Side-chain swaps in a minibinder for a Hymenobacter TonB family protein

The starting design is a helical minibinder of 90 residues, modelled with its first two helices lying against the target, a TonB family protein from Hymenobacter.

Target sequence: MKHCSGCRYPVYKDGGVEGMLWAIGKNVRFPEHLQKDGKVFVQFTINEQGQVRNAVVKQGFRPDADSAAVRAVRLLGEFTPALDAQGRPIAVRQTVPVTFSLQ

Starting design: MKIFKKYYIDQFVEGLYISLQSDEDGKEQFQQMLMWLASQGEGKIVRKIIRRAVESKQDEKLEKVLEDIEEENEEVEEKVKEIYEEVKNE

Predicted structure:
Amino acid sequence: MKHCSGCRYPVYKDGGVEGMLWAIGKNVRFPEHLQKDGKVFVQFTINEQGQVRNAVVKQGFRPDADSAAVRAVRLLGEFTPALDAQGRPIAVRQTVPVTFSLQ
Amino acid sequence: MKIFKKYYIDQFVEGLYISLQSDEDGKEQFQQMLMWLASQGEGKIVRKIIRRAVESKQDEKLEKVLEDIEEENEEVEEKVKEIYEEVKNE
Repeated sequence: MKHCSGCRYPVYKDGGVEGMLWAIGKNVRFPEHLQKDGKVFVQFTINEQGQVRNAVVKQGFRPDADSAAVRAVRLLGEFTPALDAQGRPIAVRQTVPVTFSLQ
Repeated sequence: MKIFKKYYIDQFVEGLYISLQSDEDGKEQFQQMLMWLASQGEGKIVRKIIRRAVESKQDEKLEKVLEDIEEENEEVEEKVKEIYEEVKNE
């Protein structure tokens, strides 16, 4: 949401950004034989209907973690879409980190 | 292997600290997420992010990211800067 006076950010219907992050964490499948911490940045579009589209890796870590991160984002539920200054729904691109930590 | 609910926010916060220390794309992603969280009333998570950066002595990088905010929503920007000042005075 680079430059938009009066615009509103998209809202994940199940608990806002915290709920979204939680859902991603629940959806992700931890890859086998992880030897290092890592993160995958997934870029996706939230369309005018609040649906997740076009999830892709923006910055990767390793192929299996990358695939797991994209899948976790694709499994997200609906958003209230972003709105322009006139209250009209607009599509926006967002990027979220998906973290893989050794435990 | 499962990711436990109680740890996922801390893992997310750690990932953002790494982004703050990285290239310009990483700093941009840090800024975007901070503003998105602040726009939705997630002050506790915003505070955790800022505190982690301050604790690791990344004050200058954090201040630079906050100065570069291009968001026209002054209310959200002011909220983030207020939290930063509170954390610095802890």

From binder helix 1, Lys5, Tyr8 and Phe12 cover the target's helical residues Leu21 and Trp22, while Ile18 and Ser19 meet its strand residues Lys39 and Phe41. Helix 2 sets Trp36 among target Tyr9, Pro10, Val17, Met20, Ile46, Phe79 and Gln94. Ile45, in helix 3, rests on target Glu18. Every structure and every effect on binding described here comes from computation, not from experiment.

Each trial alters the baseline, meaning the best design so far, and swaps carry forward only when the variant replaces it.

Trial 1. Q40N leaves the ranking essentially unchanged and is not kept. In helix 2, Gln40 hydrogen-bonds to the backbone of target Pro10 and Val17 and lies against Val11 and Val17. The shorter Asn retains the Pro10 bond and Val17 packing, while binder Tyr8 gains a bond to the backbone of target Gly25. Losses and gains may roughly cancel.

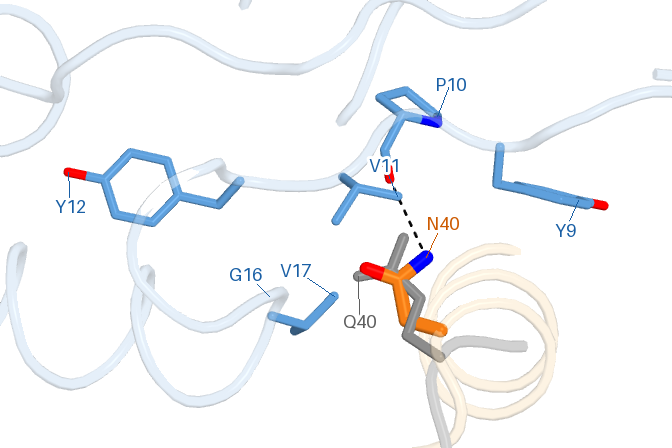
Q40N near target Pro10, Val11 and Val17, with the old side chain gray, the new one orange and target residues blue. Dashes in these pictures mark polar contacts in a single prediction; the text goes by what most predictions agree on, which may be fewer bonds.

Trial 2. K5R ranks level with the baseline, which stands. Like Lys5, the Arg in helix 1 leans on target Trp22, and it adds a salt bridge to Glu18. Binder Gln11 meanwhile loses its backbone hydrogen bond to target Thr99, possibly offsetting the new charge pair.

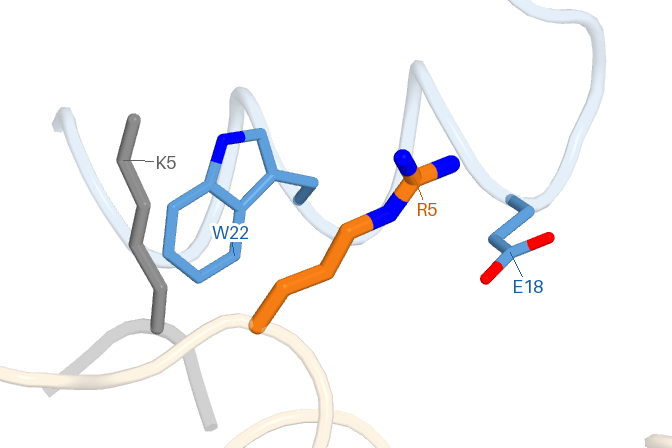
K5R beside target Glu18 and Trp22.

Trial 3. S19N, Q32H, I45H and E72R together have a negative predicted effect and are dropped. In the baseline, Ser19 contacts target Phe41, Gln32 hydrogen-bonds to target Gln94 and Thr95, Ile45 meets target Glu18, and Glu72 lies along the target's N-terminal residues. The variant cannot be placed reliably, so its contacts offer no explanation.

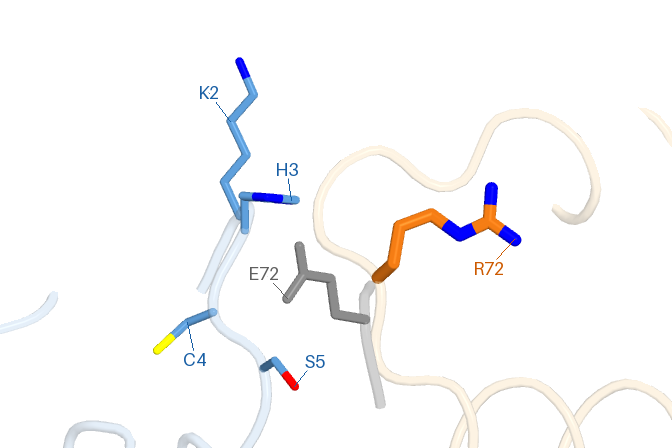
E72R near target Lys2, His3, Cys4 and Ser5, with the variant overlaid on the earlier design's pose.

Trial 4. With K5Y, M33Y, Q40L and E72S, the design ranks lower, and the baseline holds. Tyr5 touches target Glu18 and Trp22, and Tyr33 trades Met's packing on target Val96 for packing and a hydrogen bond at Thr95. Leu40 lacks the amide that bonded to the target backbone, while Ser72 only grazes target Ser5. The lost bonds are a plausible cost, although no swap is isolated.

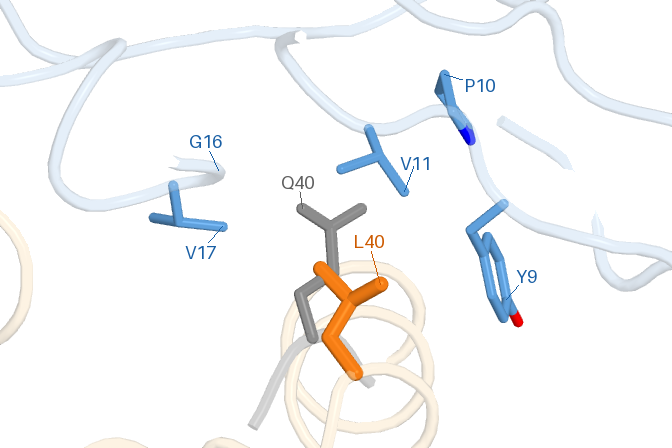
Q40L beside target Pro10, Val11 and Val17.

Trial 5. The predicted effect of F4E, Y8L, Q29T and W36M is positive, and all four enter the baseline. Phe4 hardly reached the target, and Glu4 has no stable contact. Leu8 keeps target Trp22 but releases Leu21, Thr29 keeps target Thr95 but releases Phe41, and Met36 retains only target Tyr9 from the site Trp occupied. Elsewhere, binder Ile9 reaches target Glu18, and binder Gln11 shifts its hydrogen bonding from target Thr99 to Lys39. Smaller side chains may let the helices settle differently, but the gain cannot be assigned to any one swap.

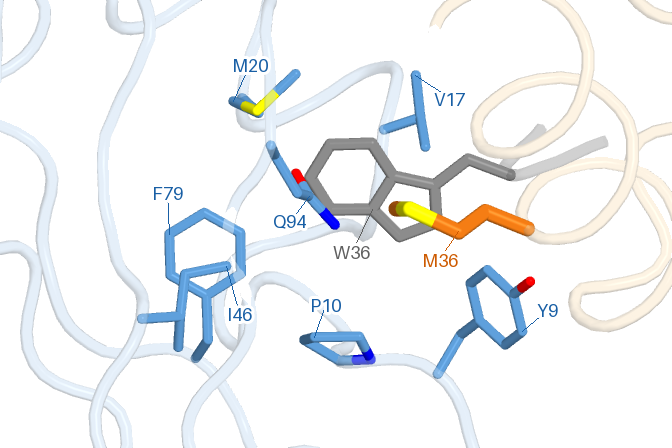
W36M among target Tyr9, Pro10, Val17, Met20, Ile46, Phe79 and Gln94.

Trial 6. E72R alone ranks lower and is discarded. The binder's loop residue Glu72 brushes the target's N-terminal stretch, including Lys2, whereas Arg merely skims Cys4. A positive charge near that lysine may be unfavorable, though such faint contacts are weak evidence.

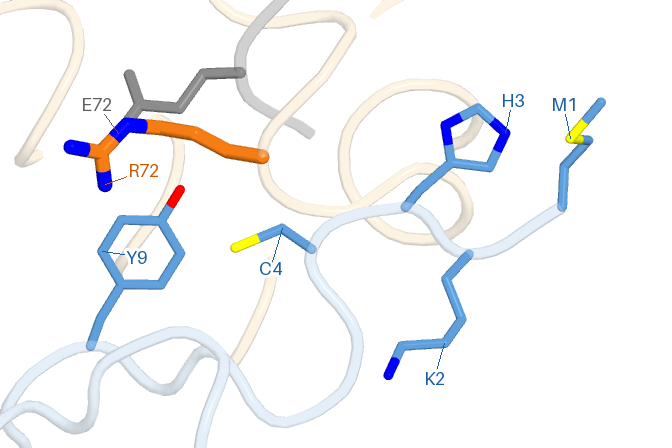
E72R near target Met1, Lys2, His3, Cys4 and Tyr9.

Trial 7. L37F has a strongly negative predicted effect, so Leu stays. Leu37, in helix 2, sits against target Val17, and with Phe there the model finds no dependable binding position. The rigid aromatic ring is probably too large for the space between the two helices.

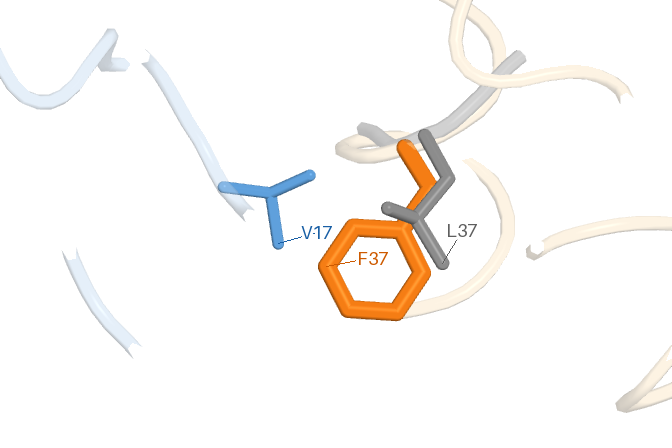
L37F facing target Val17.

Trial 8. Pairing L16V with I18T lowers the ranking, and neither is retained. Binder position 16 remains at the fringe of target Pro97. Ile18 packs against target Lys39 and Phe41, but Thr scarcely reaches Lys39, and binder Gln11 loses its bonds to that residue. Binder Phe12 also leaves target Val17. A smaller, more polar residue at 18 may support helix 1 less well on the strand.

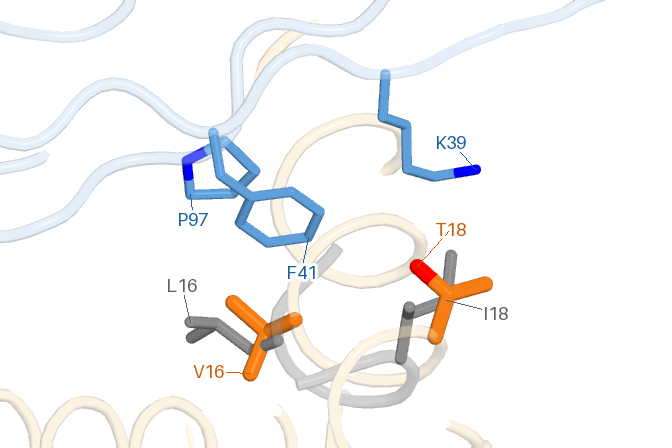
I18T and L16V with target Lys39, Phe41 and Pro97.

Trial 9. A variant carrying F12L, S19N, Q32L and E42R ranks far lower and is set aside. No trustworthy pose emerges. Of the residues replaced, only Phe12 is firmly engaged, against target Val17, Leu21 and Pro97, while the others make glancing or unsteady contact. Loss of its ring is therefore the leading suspect, though unproven.

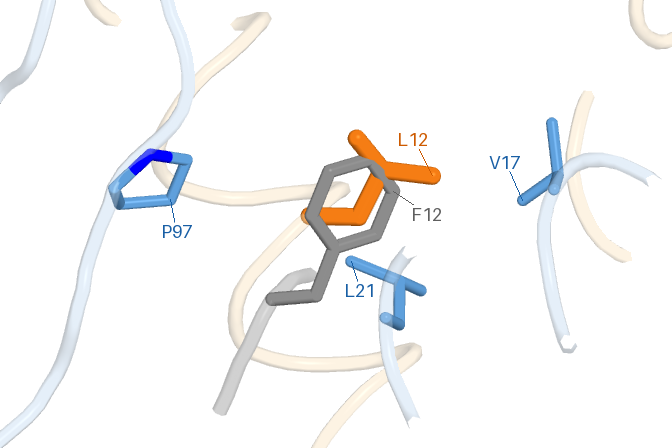
F12L among target Val17, Leu21 and Pro97.

Trial 10. For I9Q with I18V, the predicted effect is large and negative, leaving the baseline as it is. Gln9 gives up Ile's contact with target Glu18. Val18 loses target Phe41 and nearly loses Lys39, and the bonds from binder Gln11 to Lys39 again disappear. Since Val is nonpolar, the resemblance to trial 8 suggests that reach matters at position 18, although both trials include a second swap.

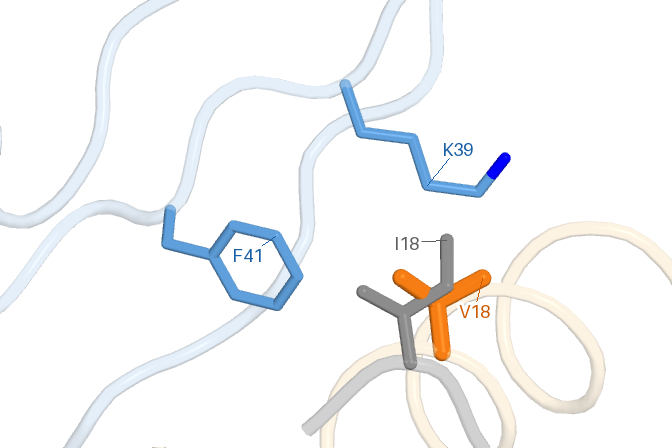
I18V beside target Lys39 and Phe41.

Trial 11. Combining F12M, G15V, M33W and E72D sends the design far lower in rank, and none carries forward. Its placement is uncertain. Besides removing the Phe12 ring, the swaps add bulk where Gly15 lies near target Lys39, Phe41 and Pro97, and where Met33 skirts target Gln94 to Val96. Crowding, lost packing or both could be responsible.

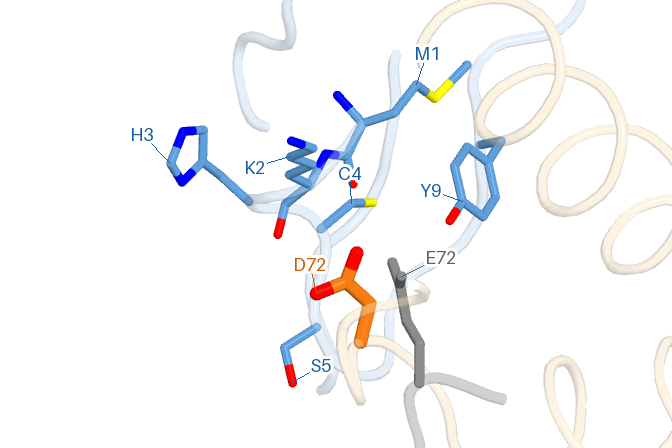
E72D near target Met1 through Ser5 and Tyr9.

Trial 12. D23L ranks higher and becomes the baseline. Asp23, in a binder loop, has no lasting contact, whereas Leu lies against target Phe41, Lys58 and Gln59. Binder Gln32 gains a hydrogen bond to the backbone of target Arg93, and binder Asp25 leaves Lys58. This single swap likely helps by covering an aromatic ring and the aliphatic parts of neighboring side chains, a surface that suits Leu better than a short carboxylate.

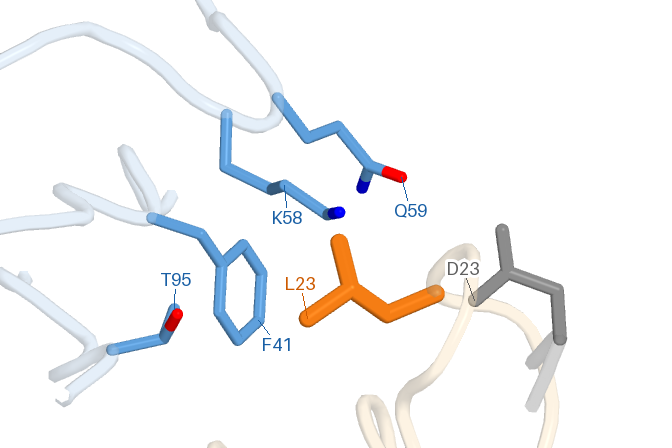
D23L with target Phe41, Lys58, Gln59 and Thr95, the earlier binder overlaid on the variant's pose.

Trial 13. S39R plus Q40I has a sharply negative predicted effect and is not adopted. Arg39 still meets target Tyr9 and Ile40 still meets target Val11, while binder Ile45 loses target Glu18. These modest contact changes do not account for so large a drop.

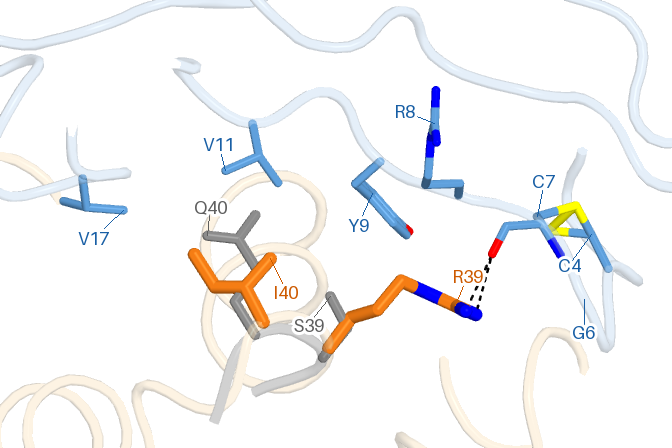
Q40I and S39R near target Arg8, Tyr9, Val11 and Val17.

Trial 14. L37A and Q40N move the design higher, and both join the baseline. Though shorter, Ala37 keeps target Val17 and Asn40 keeps target Val11. In binder helix 1, Lys5, Phe12 and Leu16 gain packing on target Trp22, Val96 and Pro97, respectively, while binder Ser39 leaves target Tyr9. Less bulk on helix 2 may allow a closer fit, consistent with L37F. Q40N was neutral in trial 1, but on a different baseline, so Ala37 cannot take sole credit.

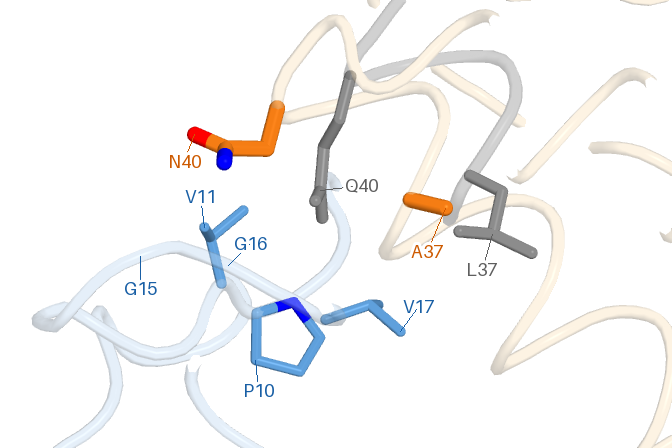
Q40N and L37A beside target Pro10, Val11, Gly15, Gly16 and Val17.

Trial 15. The set I3Y, L8H, S19L and I45N ranks lower and is not kept. Ile3 and Leu8 both contact target Trp22, but their replacements find no steady partner. Asn45 loses target Val17 and only grazes Glu18, which also loses its salt bridge to binder Lys5. Leu19 does gain packing on target Phe41, apparently too little to offset the losses along the target helix.

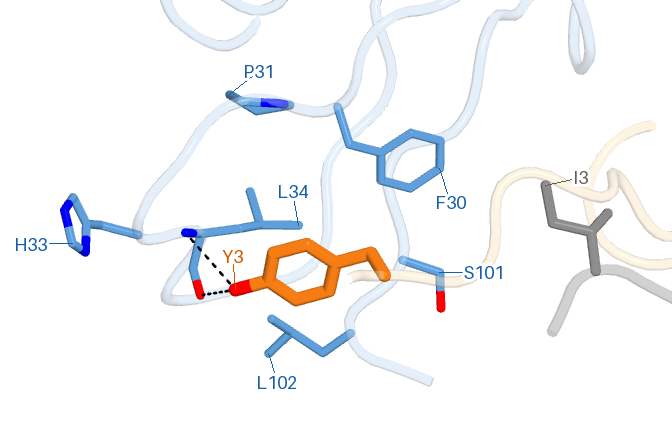
I3Y near target Phe30, Pro31, His33 and Leu34, the earlier binder overlaid on the variant's pose.

Trial 16. K5R, on the current baseline, has no appreciable predicted effect, and Lys remains. Either residue forms a salt bridge with target Glu18 and rests on Trp22, so the two long cationic side chains appear interchangeable.

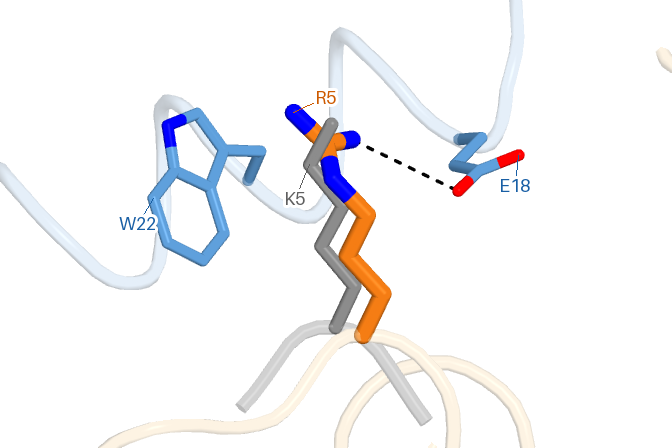
K5R with target Glu18 and Trp22.

The best design overall is the baseline from trial 14, carrying F4E, Y8L, D23L, Q29T, W36M, L37A and Q40N. It ranks far higher than the start, and its interface is predicted with confidence.

Final design: MKIEKKYLIDQFVEGLYISLQSLEDGKETFQQMLMMAASNGEGKIVRKIIRRAVESKQDEKLEKVLEDIEEENEEVEEKVKEIYEEVKNE

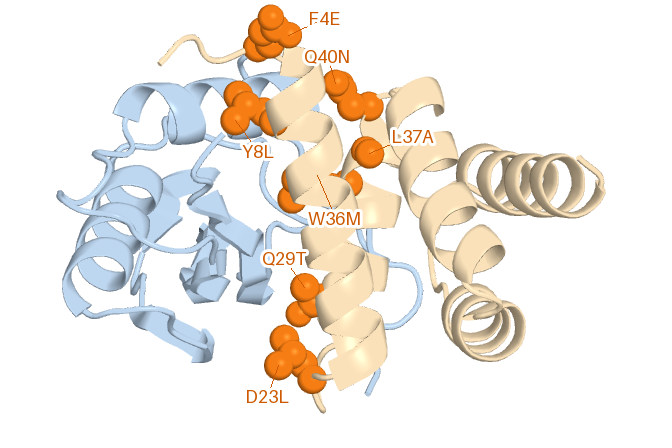
The whole final complex, with the target pale blue, the binder pale orange and side chains that differ from the start as orange spheres.

The predictions favor a binder that spreads nonpolar side chains over the target's helix and adjacent strands. On the strands, the clearest case is Leu23 against target Phe41. Ile18 appears preferable to shorter residues beside target Lys39, where binder Gln11 supplies hydrogen bonds. Binder Phe12 bridges target Val17, Leu21, Val96 and Pro97. Around target Glu18 and Trp22, the favored pattern is aliphatic residues at binder positions 3, 8, 9 and 45, with Lys or Arg at 5. Apart from positions 5 and 23, these preferences rest on grouped swaps and modelled contacts.

On binder helix 2, the predictions lean toward moderate size: flexible Met36 against target Pro10, Val17, Phe79 and Gln94, small Ala37 against target Val17, and an amide at 40 beside target Val11. Single swaps argue for avoiding Phe at binder position 37 and Arg at 72. Grouped swaps also caution against removing the ring at 12, shortening 18, placing Leu or Ile at 40, or making the aliphatic contacts along the target helix polar.